# Minibinder substitutions against an Actinomycetes cupin protein

The target is an (S)-ureidoglycine aminohydrolase cupin domain-containing protein from Actinomycetes, or possibly one domain of it.

Target sequence: MSSIRKFDPKTIAVESKPRDDSDAQVWANRLYTSADEKQFHGVWQAAPGVHANLPGQETVVVLEGRATVTGQNGASIDVAAGDLVFVDAGEVATWTVHEQLRKVFVINTP

Starting minibinder: QAKIEKVKLTEKEFEKKLKELLKKYKLEIVMETSIGPDLGLYHYLLKNKDITVNLFVRVREEDGKKKITLIIKIFSN

Backbone model:
Amino acid sequence: MSSIRKFDPKTIAVESKPRDDSDAQVWANRLYTSADEKQFHGVWQAAPGVHANLPGQETVVVLEGRATVTGQNGASIDVAAGDLVFVDAGEVATWTVHEQLRKVFVINTP
Amino acid sequence: QAKIEKVKLTEKEFEKKLKELLKKYKLEIVMETSIGPDLGLYHYLLKNKDITVNLFVRVREEDGKKKITLIIKIFSN
């Protein structure tokens, strides 16, 4: 059955999602999972701290907060509300959150 | 692929761990950045010809003592 759905990503509720690879609280709401379970879309929120687990390609729109996104070779960029961010799968990026961050994510795993 | 570890250390244990990485594994510090100093967040990029090591360091005070959460990510070159 197909559908068209609309959400307000800035205000939609998110649920606590404890992570062994984060040093601070994480919340998420996974709104879409593809039939092959390789694509995931949703909203993610994180407290200030280091968040290290990013297993695939990710496309992000940052809604609130600030972070530094660090890739495999230590290259990094700073991101903030309003930014569109692309992370290639090979980067296995770390998000160092400076102010509580909320983002829309689209994750593609191999 | 990256290997990821999270460990909790004292300040002295972190200093010892960093020295070990530099001397025993012949890693060099390529970059050392205070990426969130008001939150105690630091990043060290260490490399040799075989591997790249990212240390993400969070320093907090608990009960008057410095406690460190260290996230280590290791990539093969």

All structures and binding effects here are computed, and none has been tested by experiment.

## Round 1: T52E/F75E

In the starting design, the first incumbent, binder T52 grazes target Q72 and N73, while binder F75 rests against target Q72 and V92. Could T52E/F75E cost the binder some of its grip?

Yes, the predicted grip loosens greatly, and no reliable pose emerges. Negative charge may be costly where the interface limits access to water, but either substitution could be responsible.

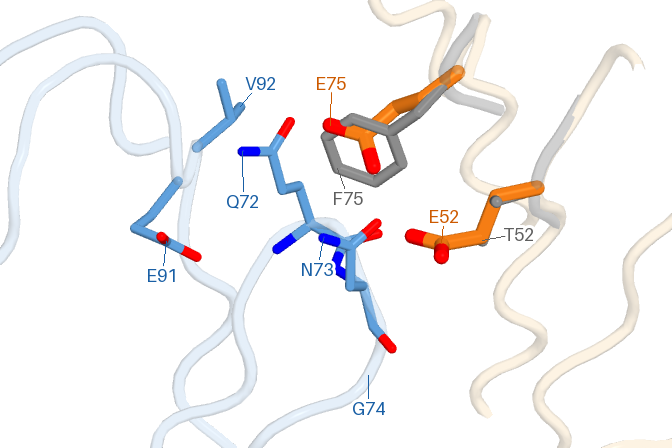
T52E/F75E is overlaid on the earlier pose near target Q72, N73 and V92, with old side chains gray, new ones orange and target residues blue. Here and below, any dashes link polar atoms that lie close in one sampled model; a bond that most other predictions lack is treated as absent in the text.

## Round 2: V30I

Binder V30, on strand 2, has no consistent contact with the target. Would the binder bind better or worse after V30I?

Neither; predicted binding is similar, so the incumbent stays. Isoleucine also finds no steady partner, which probably explains why its extra carbon matters so little.

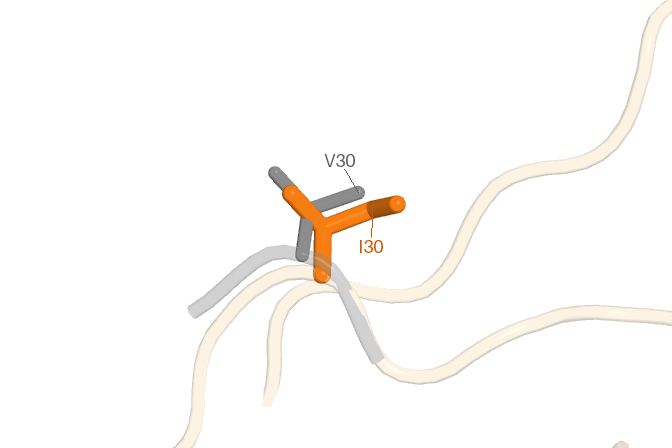
V30I is shown with no target residue near enough to draw.

## Round 3: K47T/I71L

Binder K47, on strand 3, brushes target N73, and binder I71, on strand 5, leans on target V50. K47T/I71L: keep or toss, binding-wise?

Toss; modeled binding worsens, and the pose is uncertain. Leucine branches farther from the backbone than isoleucine and may fit target V50 less well, though losing the lysine could also matter.

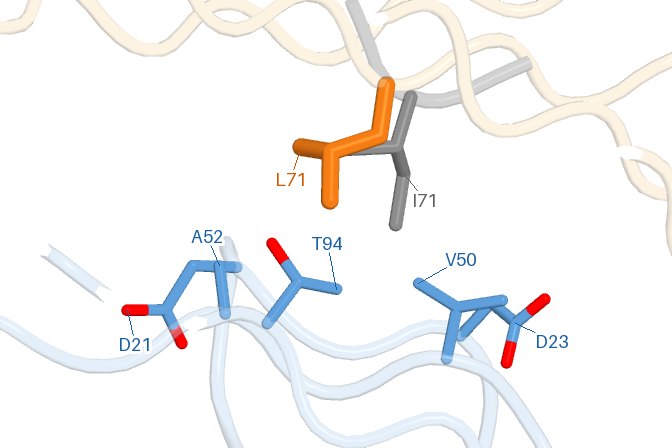
I71L appears beside target D23, V50 and A52.

## Round 4: K6R/K47T

On strand 1, binder K6 hydrogen-bonds to the backbone of target S22, while binder K47 only skims target N73. How does predicted affinity change with K6R/K47T?

Predicted affinity falls, with no dependable pose to inspect. Arginine keeps the charge, but its broader tip may not reproduce the backbone bond. K47T is also suspect, being common to this variant and the previous one, yet neither isolates it.

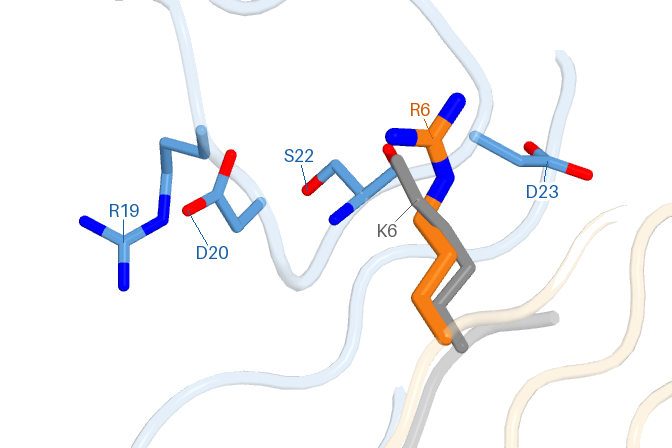
K6R is shown with target R19, D20, S22 and D23.

## Round 5: K6G/F75Y

Binder K6 bonds to the target's S22 backbone, and the ring of binder F75 meets target Q72 and V92. What does K6G/F75Y do to the strength of the complex?

It is predicted to weaken it, and the new contacts are unresolved. Glycine cannot make lysine's bond and tends to destabilize strands, a plausible cause, although tyrosine's added hydroxyl cannot be excluded.

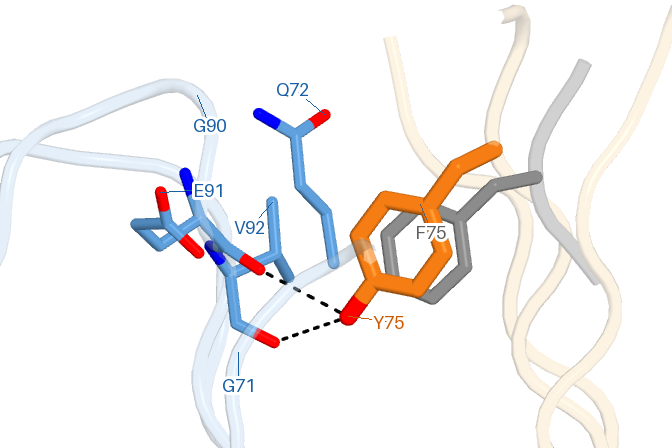
F75Y appears near target Q72, E91 and V92.

## Round 6: L39Y/R58F

Binder loop residue L39 lies against target P48 and H98. On strand 4, binder R58 forms a salt bridge with target D23 and a hydrogen bond to the target's P48 backbone. Could L39Y/R58F loosen the binder's hold?

Yes, the computed hold loosens sharply, leaving no trustworthy pose. Phenylalanine can make neither of arginine's polar interactions, which likely hurts; the bulkier loop residue may contribute.

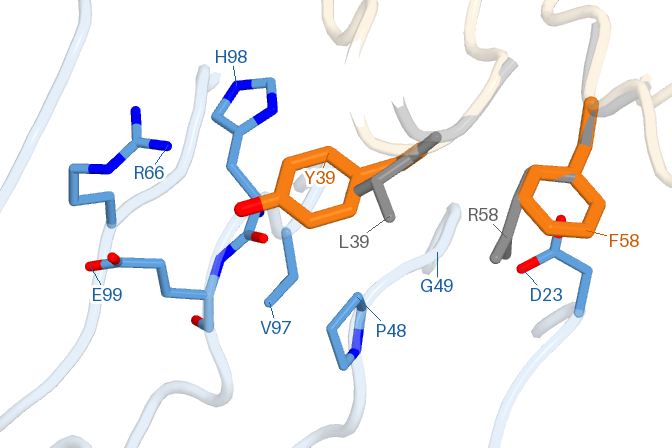
L39Y/R58F is overlaid on the earlier pose beside target D23, P48 and H98.

## Round 7: L45F

Binder L45, on strand 3, sits against target N73 and G74. Would binding be better or worse after L45F?

Worse, according to the prediction, and the binder cannot be placed confidently. Because target G74 has no side chain, packing here runs close to the backbone, where a large, rigid ring may fit less easily than leucine.

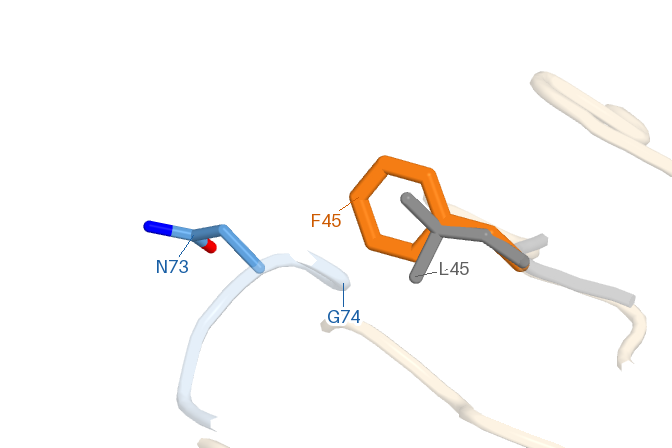
L45F is shown beside target N73 and G74.

## Round 8: F75T

Binder F75, on strand 5, contacts target Q72 and V92. Is F75T one to keep or toss?

Either; predicted binding is about the same, and the starting design remains the incumbent. Threonine still meets target V92, which binder K73 now packs against too. Binder K47 gains a hydrogen bond to target N73, while binder L45 leaves target G74. The aromatic ring appears dispensable.

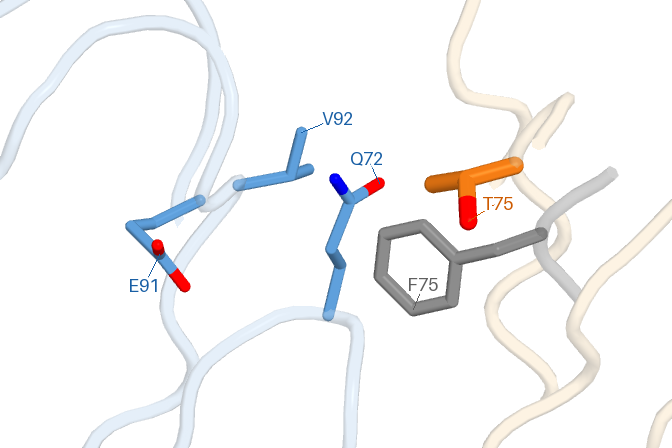
F75T appears with target Q72, E91 and V92.

## Round 9: K73V/F75N

On strand 5, binder K73 touches target A52 and hydrogen-bonds to target T94 and the V92 backbone. Binder F75 covers target Q72 and V92. What happens to predicted affinity with K73V/F75N?

Predicted affinity rises greatly, and this variant becomes the incumbent. The valine packs against target V92 and the asparagine against target Q72. Binder I4 gains target N53 and binder L41 gains target G49 and V50, although binder A2 and L39 lose target V92 and H98, respectively.

Valine favors strands and may avoid the cost of burying a charge, while asparagine suits a polar neighbor. Their contributions cannot be separated.

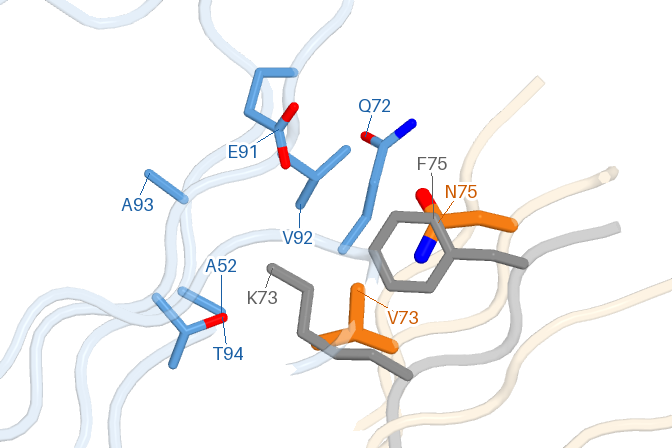
K73V/F75N is shown among target A52, Q72, V92 and T94.

## Round 10: H43N/V73F

Binder H43, on strand 3, lightly touches target T70 and G74, and binder V73 nestles against target V92. What does H43N/V73F do to the complex's strength?

It weakens the modeled complex severely, and no convincing pose remains. Phenylalanine may overcrowd a space that accommodates valine, though the histidine could matter more than its faint contacts suggest.

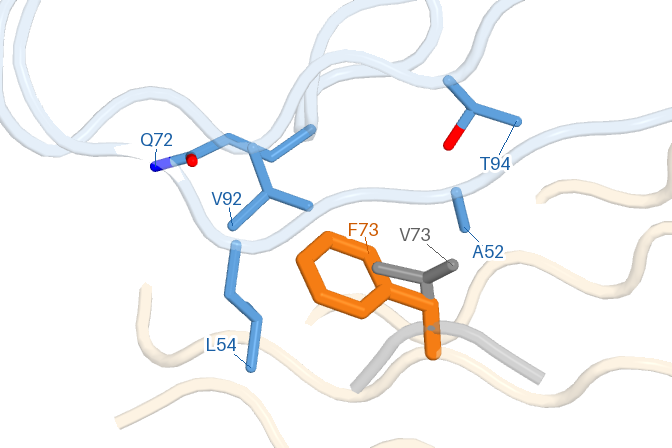
V73F is overlaid on the earlier pose near target A52, L54, V92 and T94.

## Round 11: I4L/R60K

Binder I4, on strand 1, fits against target D21, A52, N53 and L54. Binder R60, on strand 4, hydrogen-bonds to the target's D23 backbone. Could I4L/R60K cost the binder some grip?

Yes, the expected grip is far looser. Leucine retains only target A52, and lysine scarcely reaches target D23. Binder L41 and I71 also lose target G49 and D23, respectively, though binder A2 regains target V92. Both substitutions preserve chemical class, so shape and reach probably matter at one or both positions.

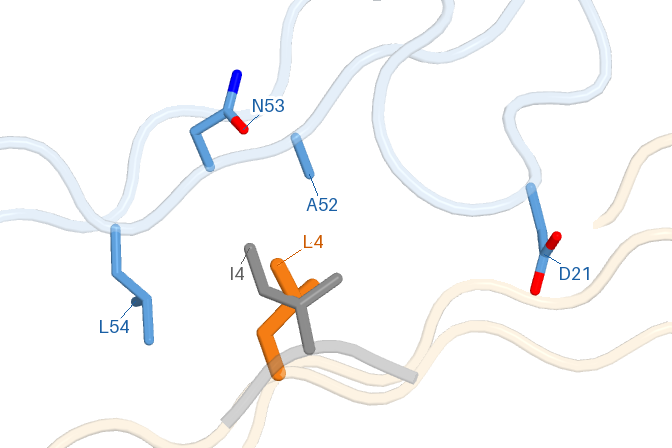
I4L appears beside target D21, A52, N53 and L54.

## Round 12: G36D

Binder G36, on strand 2, makes only glancing contact with target H98. Would the binder bind better or worse after G36D?

Better, by prediction, and G36D joins the incumbent. Aspartate both packs against target H98 and hydrogen-bonds to it. The gain likely comes from offering the histidine an acceptor where glycine has no side chain.

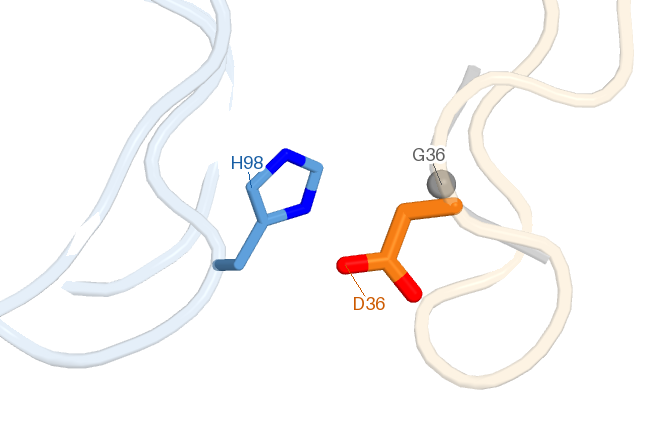
G36D is shown with target H98.

## Round 13: L39F/R58M

Binder L39 contacts target P48 and H98, while binder R58 links target D23 and the P48 backbone. L39F/R58M: keep or toss?

Toss; computed binding is far worse, with no settled pose. Methionine is long and flexible but cannot form a salt bridge. As in round 6, losing arginine is the likely problem, but both rounds also put a ring at binder position 39.

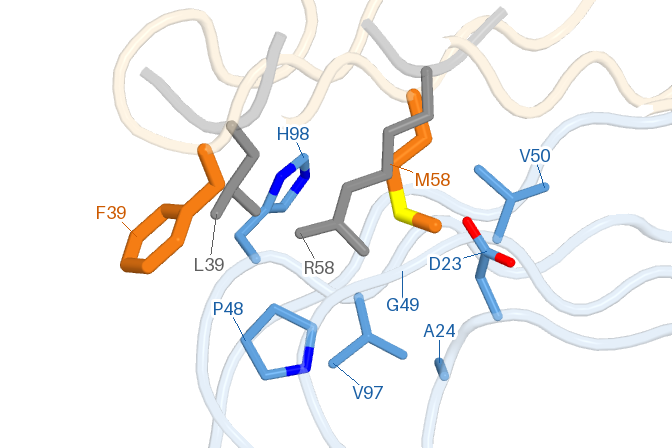
L39F/R58M appears near target D23, P48, G49 and H98.

## Round 14: I35S/D36S

On strand 2, binder I35 rests on target T68 and T96, and binder D36 packs against and bonds to target H98. How does predicted affinity respond to I35S/D36S?

Predicted affinity falls. Binder S35 only grazes target T96 and H98, and binder S36 keeps the hydrogen bond without the packing. Binder L39 and L45 lose contacts too, while binder A2 and K47 gain some. Serine may be too small at one or both positions.

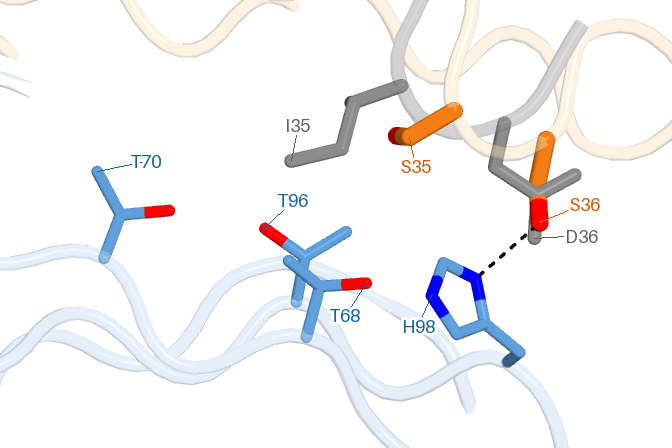
I35S/D36S is shown with target T68, T70, T96 and H98.

## Round 15: I35L/L41F

Binder I35 meets target T68 and T96, and binder L41, on strand 3, lies over target G49. What does I35L/L41F do to the strength of the complex?

Nothing notable is predicted, so the incumbent stands. Binder F41 spreads across target P48, G49 and T96, while binder L35 keeps only target T96. Binder K6, L39 and R58 each shed some packing, so gains and losses may cancel.

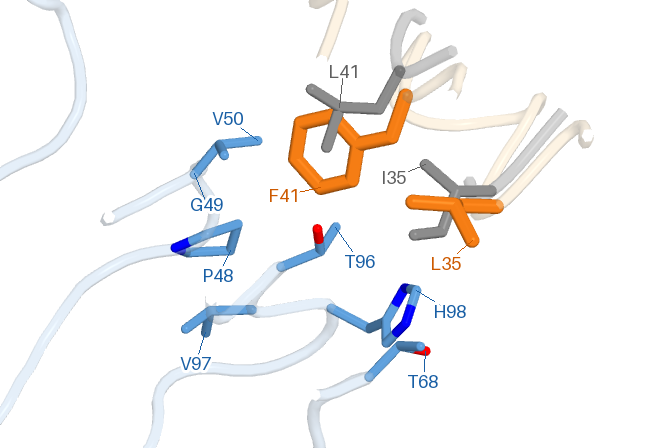
I35L/L41F appears among target P48, G49, T68 and T96.

## Round 16: M31K/I35T

Along strand 2, binder M31 just brushes target G74, and binder I35 presses on target T68 and T96. Could M31K/I35T cost the binder some of its hold?

No, the predicted hold tightens, and both substitutions enter the incumbent. Lysine hydrogen-bonds to the target's G74 backbone, and threonine retains target T68 and T96, though binder L39 loses target P48. The new bond plausibly helps while threonine preserves isoleucine's branching near the backbone, but neither substitution is tested alone.

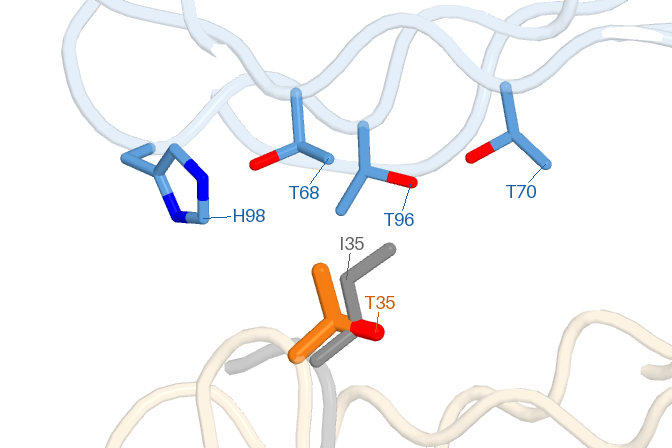
I35T is shown beside target T68, T70, T96 and H98.

## Round 17: L41G

Binder L41 now contacts target G49 and T96. Would binding be better or worse with L41G?

Far worse in the model. Glycine makes no lasting contact, binder T35 loses target T68 and T96, and binder L39 trades target H98 for P48. Removing leucine probably leaves a cavity and unsettles the neighboring packing.

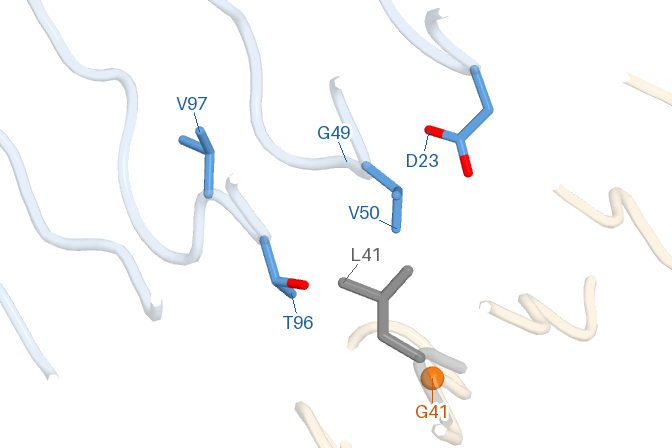
L41G appears near target G49, V50 and T96.

## Round 18: N54L

Binder N54, on strand 4, hydrogen-bonds to the backbone of target Q72. N54L: keep or toss, binding-wise?

Toss; predicted binding worsens greatly. Leucine lies against target T70 and Q72 but cannot make that bond. Binder K31 loses its bond to target G74, and binder T35 and L41 lose target T68 and T96, respectively, although binder T52 gains target N73. Nonpolar contact apparently cannot replace this polar anchor.

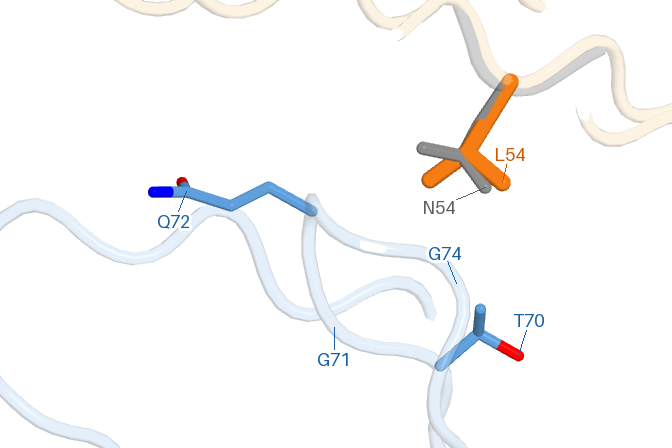
N54L is shown with target T70, G71, Q72 and G74.

## The design with M31K/I35T/G36D/K73V/F75N

The best design overall is the incumbent from round 16, which has a confidently modeled interface and is predicted to bind far better than the start.

Its sequence: QAKIEKVKLTEKEFEKKLKELLKKYKLEIVKETSTDPDLGLYHYLLKNKDITVNLFVRVREEDGKKKITLIIVINSN

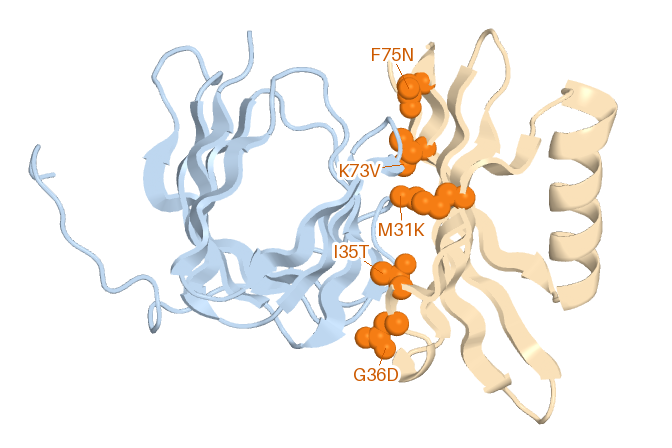
The whole final complex shows the target in pale blue, the binder in pale orange and the side chains that differ from the start as orange spheres.

## What does this target want from a binder?

The predictions favor a sheet with closely fitted nonpolar side chains: binder I4 at target A52 and N53, binder L41 at target G49 and T96, binder L45 at target N73 and G74, binder I71 at target V50, and binder V73 at target V92. Binder F56 covers target V50, T70 and T94 but is never varied. Binder position 35 seems to suit a branched side chain, while position 75 accepts a small polar one.

They also favor well-placed polar partners: binder R58 for target D23, binder D36 for target H98, and donors at binder K6, K31, N54 and R60 for the target's backbone.

Single substitutions argue most clearly against emptying binder position 41, placing phenylalanine at 45, or making 54 nonpolar. Paired substitutions suggest, less certainly, keeping binder I4, K6, R58, R60 and I71, and avoiding rings at binder positions 39 and 73 and glutamates at 52 and 75.